User: The target is a flavodoxin-like domain-containing protein from Methanocella.

Target sequence: MKIGIIVHSQTGHNLAVAEALKAKLAAAGHSANIERINPVDPKQTDAKKIQIEKLPDLSAYDALVLAAPVQAFSLSNVMKAYLPHLPALNGKKVAIFVTKGLPFNWTGGNSSVSAIKNAVESKGGVVVGSELMAWGGDADRDKRIGDMVDRLSKLF

Starting binder sequence: MTLEELLKIIDRDTKNYKPEVTERQKEVARKYYPKYGKDPKLMFIYLRKIFDELVEEGYLDPED

Predicted starting complex, target first:
Amino acid sequence: MKIGIIVHSQTGHNLAVAEALKAKLAAAGHSANIERINPVDPKQTDAKKIQIEKLPDLSAYDALVLAAPVQAFSLSNVMKAYLPHLPALNGKKVAIFVTKGLPFNWTGGNSSVSAIKNAVESKGGVVVGSELMAWGGDADRDKRIGDMVDRLSKLF
Amino acid sequence: MTLEELLKIIDRDTKNYKPEVTERQKEVARKYYPKYGKDPKLMFIYLRKIFDELVEEGYLDPED
């Protein structure tokens, strides 16, 4: 399958996971591209005012992965600003992953996954799975990333 | 939420952390609890104070 990995990553956490996922999908025989979304002004914190630098063309992709961090207890404002720009997905399979700094799932992780899921479904996409990962604080991060991208790759 | 309940939640939710990170998070949780941790309206301010101090000290990375 041709898979688009649409990622917001400010300091590289979600990008690192996306690169690992791209490699795993390629090893499984898929064609995977990372589409990193960036704000025009990275200092703009009001989601209603954020402009996305380049909206990726999703028409060539058979399936998608959408990924973003939790920031300040909710989905990142850049991803919030991007989601309304999703085209009609026409039954495309979508997987989701979200990273967070705090370990607690109830401090924005669950709501961030739900926000992406709701936006995808409102555009006719089919969410085939989601992952939520605490980034910091452990020696096992590389293993947890590997295990998570293995699970995500199997959704396609 | 009592401090004791929060410390148990920290232990539960940081099982994959290096032990020193978990213990420091608990110490910082105790530090800020009298001012921020007792009031439900301040819960997110409280959790943010804990997170920011651990980041400043190098125990955690900033949010992505």

Every structure and binding outcome here is a computed prediction, not a measurement.

Should N to K at position 16 with D to L at position 61 be considered a gain-of-binding variant?

Expert: No, it is predicted to lose binding. In the starting binder, N16 rests against target R144, while D61 hydrogen-bonds to target W135 and forms a salt bridge with target R141. Leucine can make neither bond, and lysine may repel the nearby arginine, but the variant cannot be placed reliably and either change could be responsible.

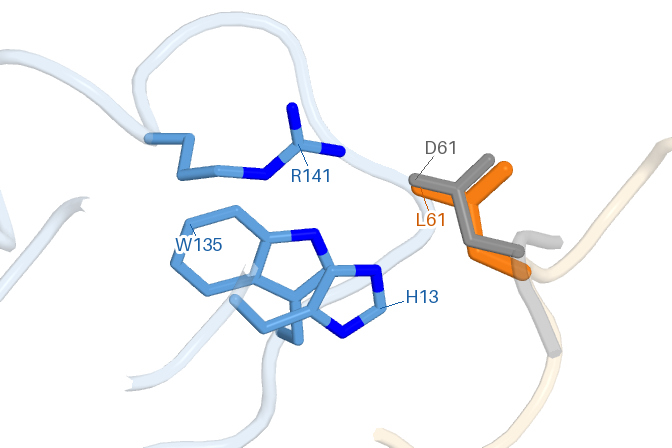
D to L at position 61 near target H13, W135 and R141, with the old side chain gray, the new one orange and target residues blue. Throughout, dashed lines are the polar contacts of just the one model drawn; the text follows the consensus of the predictions, so the two can differ.

User: Claim: the variant with Q to F at position 25 and F to M at position 44 binds about as well as the starting design. True or false?

Expert: False; it is predicted to bind better and becomes the best design so far. In the binder's second helix, Q25 only grazes target P103 and F104, whereas phenylalanine settles against both and L102, plausibly covering that hydrophobic loop better. In the third helix, M44 keeps the contact with target F73 and adds W106 and T107. Neither change can take the credit alone.

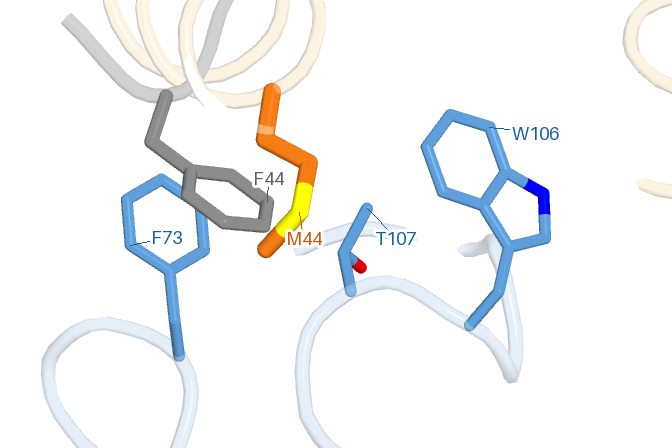
F to M at position 44, with target F73, W106 and T107.

User: How does D to M at position 13 with L to R at position 47 stack up against the best design so far?

Expert: Far behind it in predicted binding, with no dependable pose. Binder D13 lies against target P103 and F104, and binder L47 against target F104 and W106. Burying arginine's charge among those rings may be costly, though its effect is not isolated.

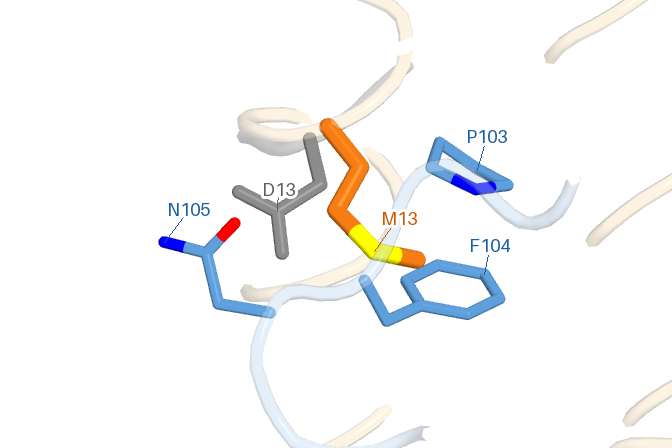
D to M at position 13, overlaid on the earlier pose beside target P103, F104 and N105.

User: Predict the consequence of L to F at position 6 for target engagement.

Expert: Probably no change in engagement, so leucine stays. Either side chain reaches from the binder's first helix to target W106, and the ring finds no additional partner.

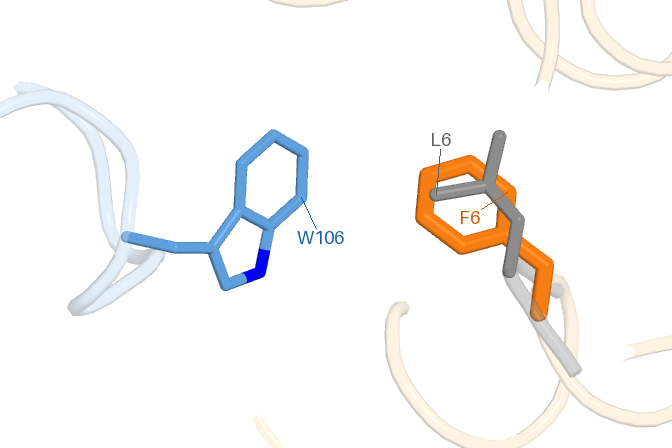
L to F at position 6, with target W106.

User: Does T to W at position 14 hurt binding?

Expert: Yes, it hurts predicted binding. Both residues touch target P103 from a binder loop. With tryptophan, binder D13 loses target P103 and F104, and binder R48 loses target L102. Contacts appear elsewhere, including binder M1 with target W106, so the bulky ring seems to shift the fit unfavorably.

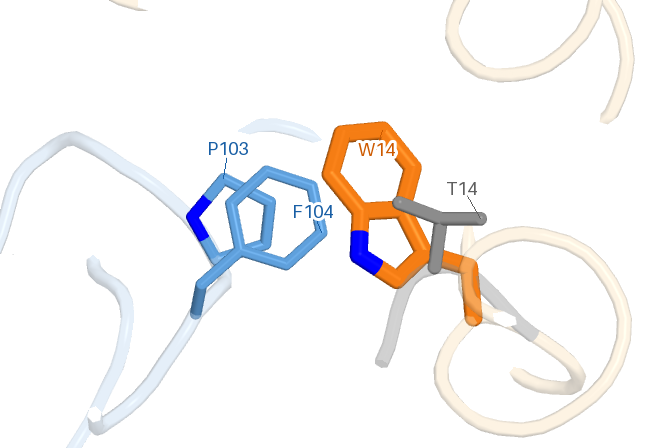
T to W at position 14, with target P103 and F104.

User: Describe the change in predicted affinity from L to I at position 60 with D to S at position 64.

Expert: Predicted affinity falls sharply, and the binder's placement becomes uncertain. Binder L60 sits against target G136. The binder's terminal D64 hydrogen-bonds to target S9, T11 and N14 and to the backbone from Q10 through N14. Such a loop suits a negative group, which serine's side chain lacks, although isoleucine may also contribute.

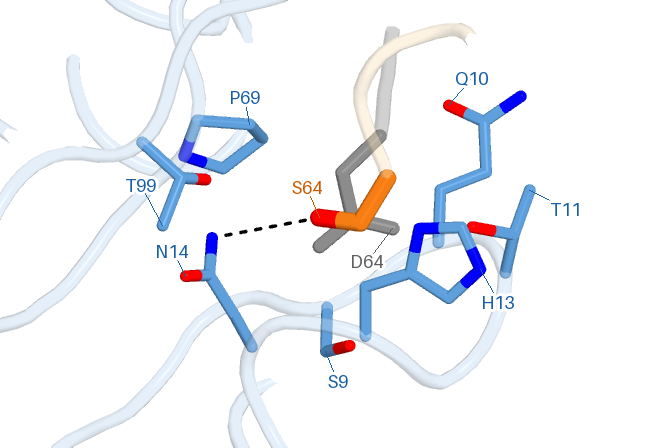
D to S at position 64, with target S9, Q10, T11, H13 and N14.

User: Should L to F at position 47 be considered a gain-of-binding variant?

Expert: No, the predicted effect is neutral, and leucine is retained. Both side chains meet target F104 and W106, suggesting that this aromatic patch accepts either hydrophobic shape.

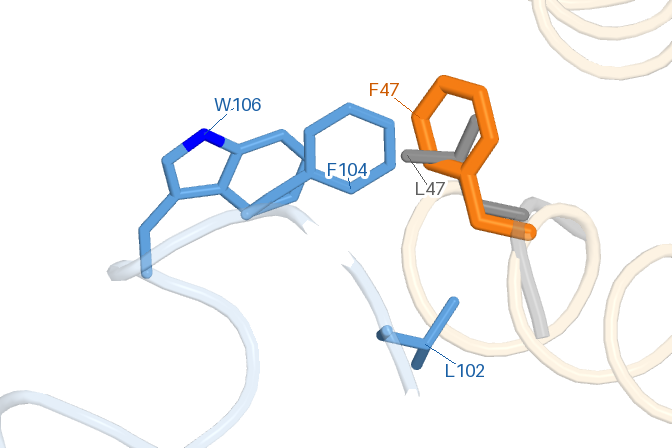
L to F at position 47, with target L102, F104 and W106.

User: Claim: the variant with M to S at position 44 and L to F at position 47 binds about as well as the best design so far. True or false?

Expert: True, they are predicted to bind about equally, and neither change is kept. Binder F47 again meets target F104 and W106. Serine keeps target F73 but gives up W106 and T107, so methionine's longer reach appears to matter little.

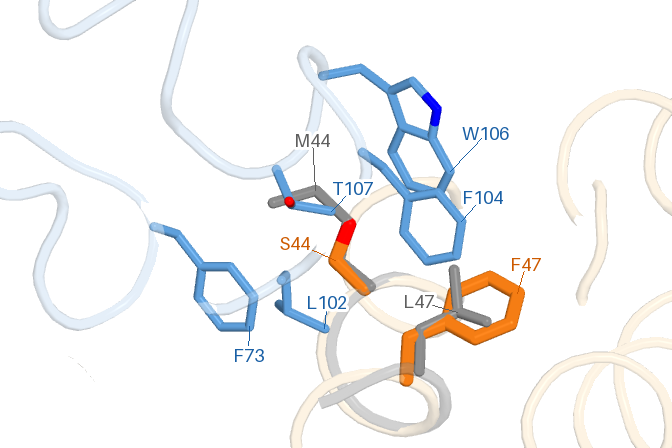
M to S at position 44 and L to F at position 47, with target F73, F104, W106 and T107.

User: How does D to Y at position 13 with D to L at position 64 stack up against the best design so far?

Expert: Far behind it, by prediction, with no trustworthy bound arrangement. Leucine's side chain cannot replace the hydrogen bonds from binder D64 to the target's S9 to N14 stretch. That is a likely cause, though tyrosine also brings bulk to a position beside target P103 and F104.

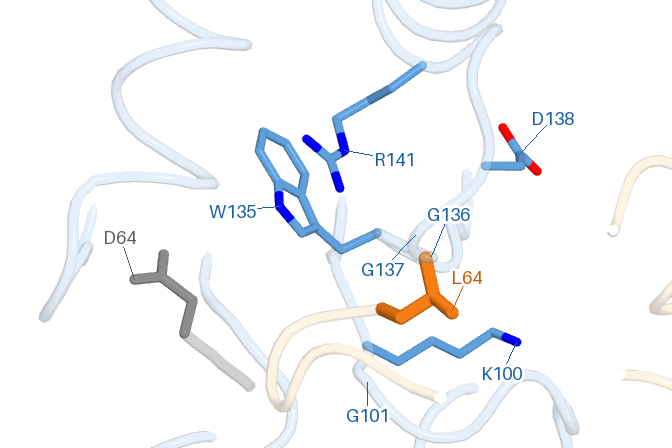
D to L at position 64, overlaid on the earlier pose with target K100, W135, G136 and R141.

User: Predict the consequence of M to Q at position 44 with D to Q at position 64.

Expert: Probably weaker engagement. Binder Q64 hydrogen-bonds to target Q10, H13 and Q71 but loses much of aspartate's network, as might be expected of a longer, uncharged side chain. Binder Q44 retains only target F73, and binder R48 loses target F73 and L102, so the cost may be shared.

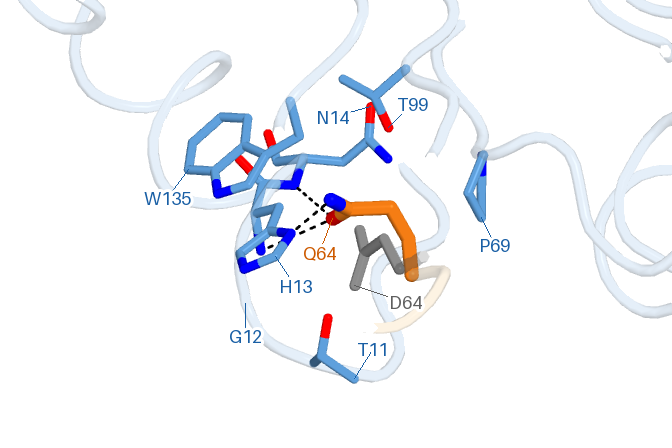
D to Q at position 64, with target T11, G12, H13, N14 and P69.

User: Does D to F at position 13 with M to D at position 44 hurt binding?

Expert: Yes, predicted binding suffers greatly, and no reliable pose emerges. Aspartate puts a charge where binder M44 touches target F73, W106 and T107, while phenylalanine may crowd target P103 and F104 where binder D13 fits. Either could explain the loss.

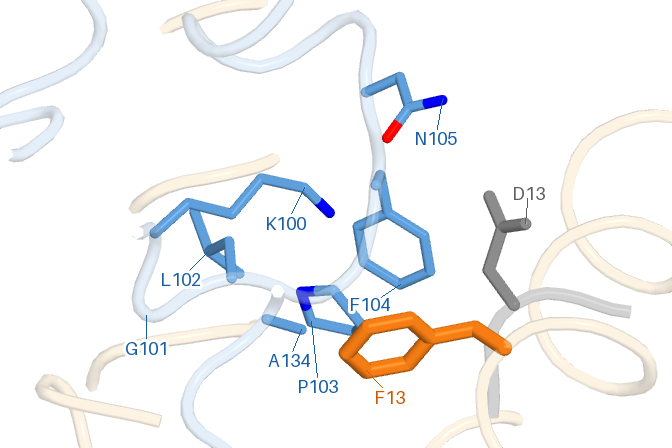
D to F at position 13, overlaid on the earlier pose with target L102, P103 and F104.

User: Describe the change in predicted affinity from I to M at position 10 with F to W at position 51.

Expert: Predicted affinity falls. Binder position 10 still touches target F104, and position 51 still touches target G101 and L102. Nearby, binder L47 trades target F104 for F73, and binder M44 loses target W106 and T107. These shifts do not clearly explain the decline.

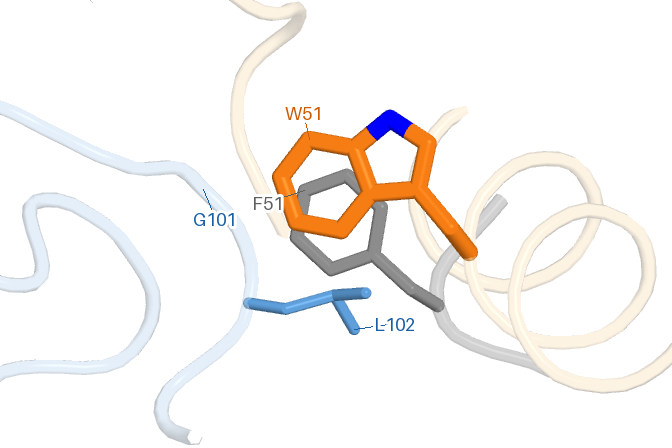
F to W at position 51, with target G101 and L102.

User: Should D to A at position 13 with E to W at position 63 be considered a gain-of-binding variant?

Expert: No, a large loss of binding is predicted. Alanine keeps the contacts with target P103 and F104. In the binder's tail, tryptophan spreads across target Q71, A72, G101 and L102 but lacks glutamate's hydrogen bond to the A72 backbone. Losing that bond, or either negative charge, may outweigh the added packing.

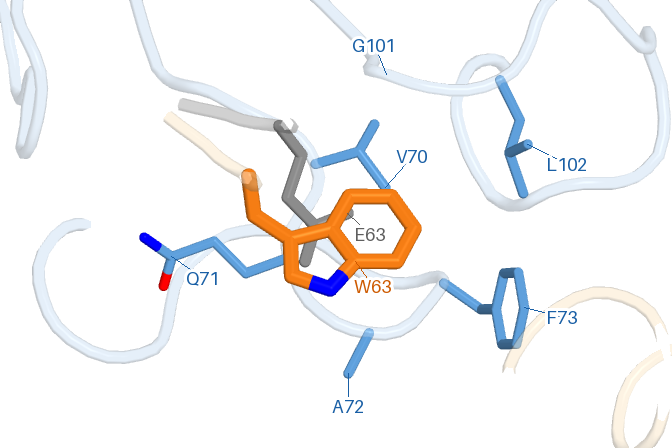
E to W at position 63, with target Q71, A72, G101 and L102.

User: Claim: the variant with L to K at position 60 and the best design so far bind about equally. True or false?

Expert: False; the variant is predicted to bind far worse and has no well-defined pose. Binder L60 lies against target G136, and a charged lysine is probably hard to accommodate there, close to where the tail docks.

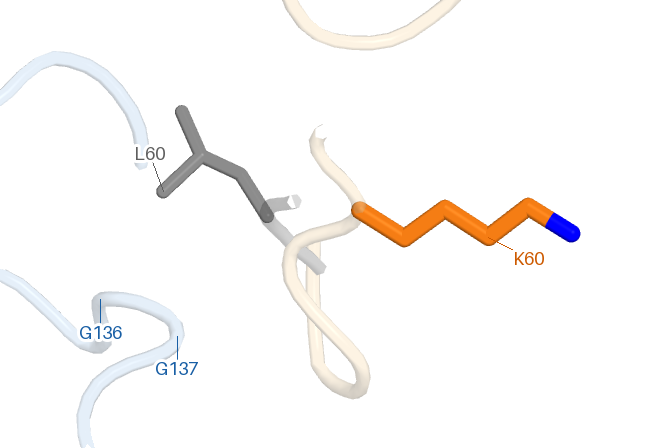
L to K at position 60, overlaid on the earlier pose with target G136 and G137.

User: How does V to T at position 21 stack up against the best design so far?

Expert: Far ahead in predicted binding, making it the new best design so far. In the binder's second helix, V21 has no consistent target contact, and the similarly sized but polar threonine just brushes target G137. Binder M1, I9 and N16 gain contacts with target W106, F104 and R144, respectively, while binder M44 and L47 lose some. The binder may seat differently, but the contacts do not explain so large a gain.

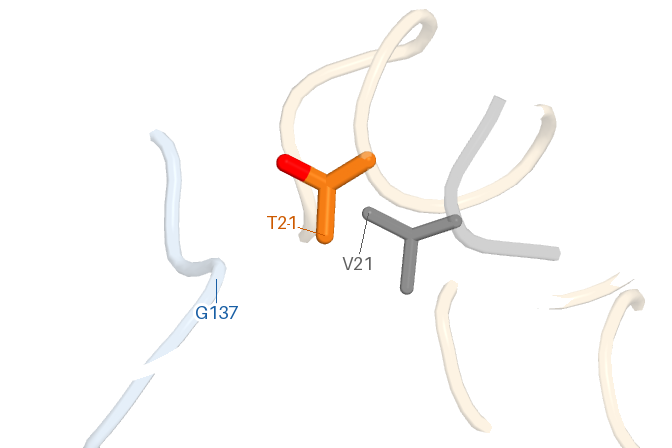
V to T at position 21, with target G137.

User: Predict the consequence of N to Q at position 16 with M to F at position 44.

Expert: Probably stronger engagement, and both changes carry forward. Binder Q16 stays against target R144 but loses asparagine's backbone hydrogen bond with target A139. The restored binder F44 touches target F73, as methionine does. Binder L60 eases off target G136, and binder D61 loses its hydrogen bond to target W135. Ring-to-ring packing might help, but neither change is isolated and no new contact accounts for the gain.

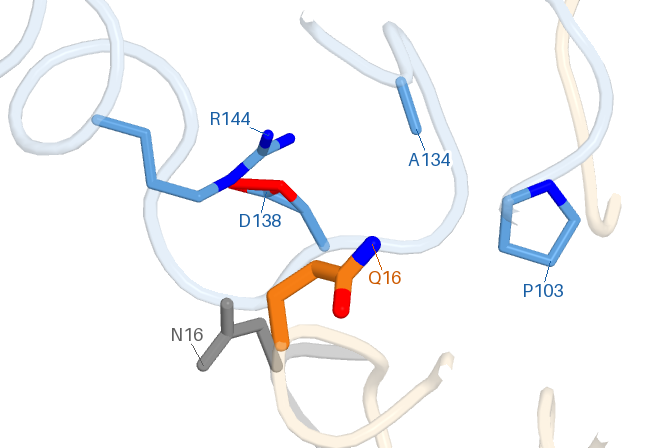
N to Q at position 16, with target P103, A134, D138 and R144.

User: Does L to K at position 60 with D to T at position 61 hurt binding?

Expert: Yes, it severely hurts predicted binding and leaves the pose unresolved. Binder L60 now only skims target G101, G136 and G137, yet lysine alone is already damaging in the earlier variant. Threonine also removes the charge that pairs with target R141, at an unknown additional cost.

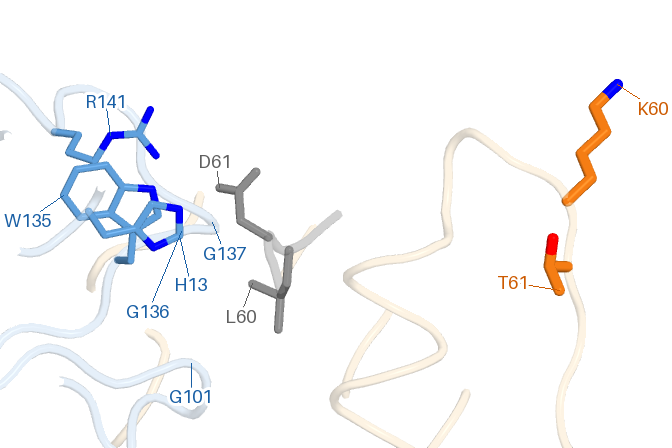
L to K at position 60 and D to T at position 61, overlaid on the earlier pose with target W135, G136 and R141.

User: Describe the change in predicted affinity from Y to R at position 17 with K to R at position 18.

Expert: Predicted affinity falls steeply, with no convincing placement. Binder Y17 lies against target P103 and G137, while binder K18 bonds backbone to backbone with target G137 and touches D138 and A139. Losing the ring or fitting in adjacent arginines may disrupt this meeting of loops.

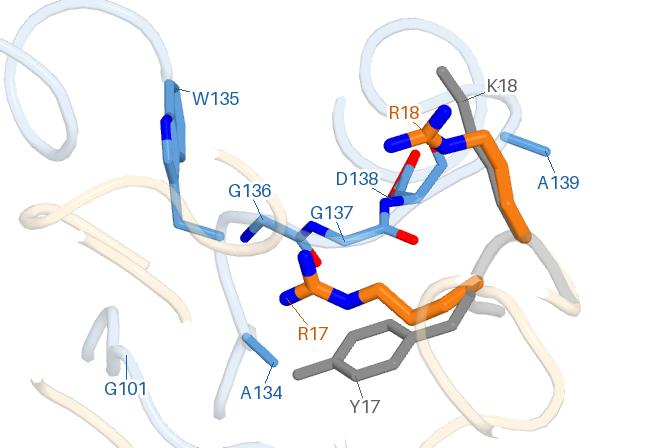
Y to R at position 17 and K to R at position 18, overlaid on the earlier pose with target G137, D138 and A139.

User: Should D to I at position 61 be considered a gain-of-binding variant?

Expert: No, predicted binding is about the same, so aspartate stays. Isoleucine gives up the salt bridge to target R141 but keeps W135 and adds G136. The bridge therefore seems replaceable here, which cautions against blaming it for the earlier paired losses involving position 61.

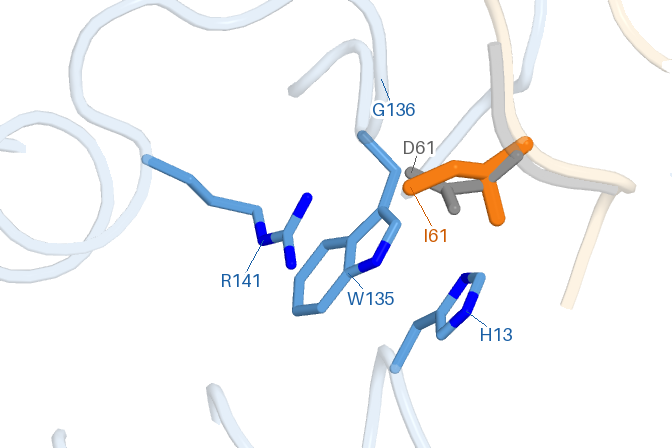
D to I at position 61, with target H13, W135, G136 and R141.

User: Which design is best overall, and what does this target want from a binder?

Expert: The best design carries N to Q at position 16, V to T at position 21 and Q to F at position 25, with position 44 back at phenylalanine. It is predicted to bind far better than the start, with a confidently modeled interface.

Final sequence: MTLEELLKIIDRDTKQYKPETTERFKEVARKYYPKYGKDPKLMFIYLRKIFDELVEEGYLDPED

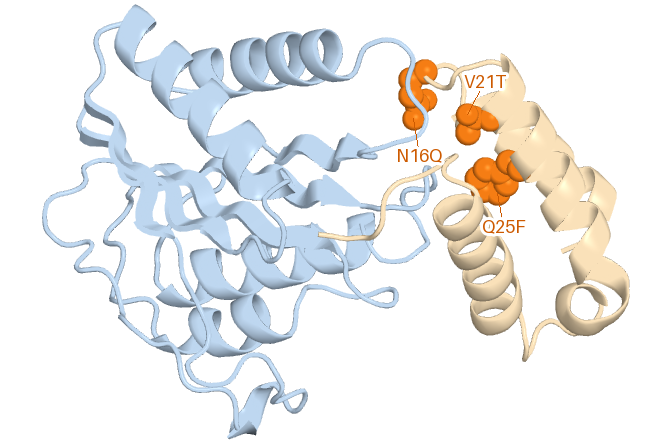
The whole final complex, with the target pale blue, the binder pale orange and side chains that differ from the start as orange spheres.

The predictions favor an acidic binder tail, with D64 hydrogen-bonded into the target's S9 to N14 stretch and E63 reaching the backbone of target A72. Every variant replacing either fares worse, though each includes a second change.

They also favor hydrophobic cover for target F73, L102, P103, F104 and W106, supplied by binder I9, I10, F25, F44, L47 and F51. Binder Y17 and K18 hold the loop around target G137, and threonine at nearby position 21 is the only gain traced to a single change. Binder positions 6 and 47 tolerate phenylalanine, and position 61 tolerates isoleucine.

The clearest things to avoid are lysine at binder position 60 and tryptophan at 14. Paired changes also argue, less directly, against charge at 44 or 47, tryptophan at 51 or 63, arginines at 17 and 18, and replacing binder D13. Touching more of the target does not by itself improve predicted binding.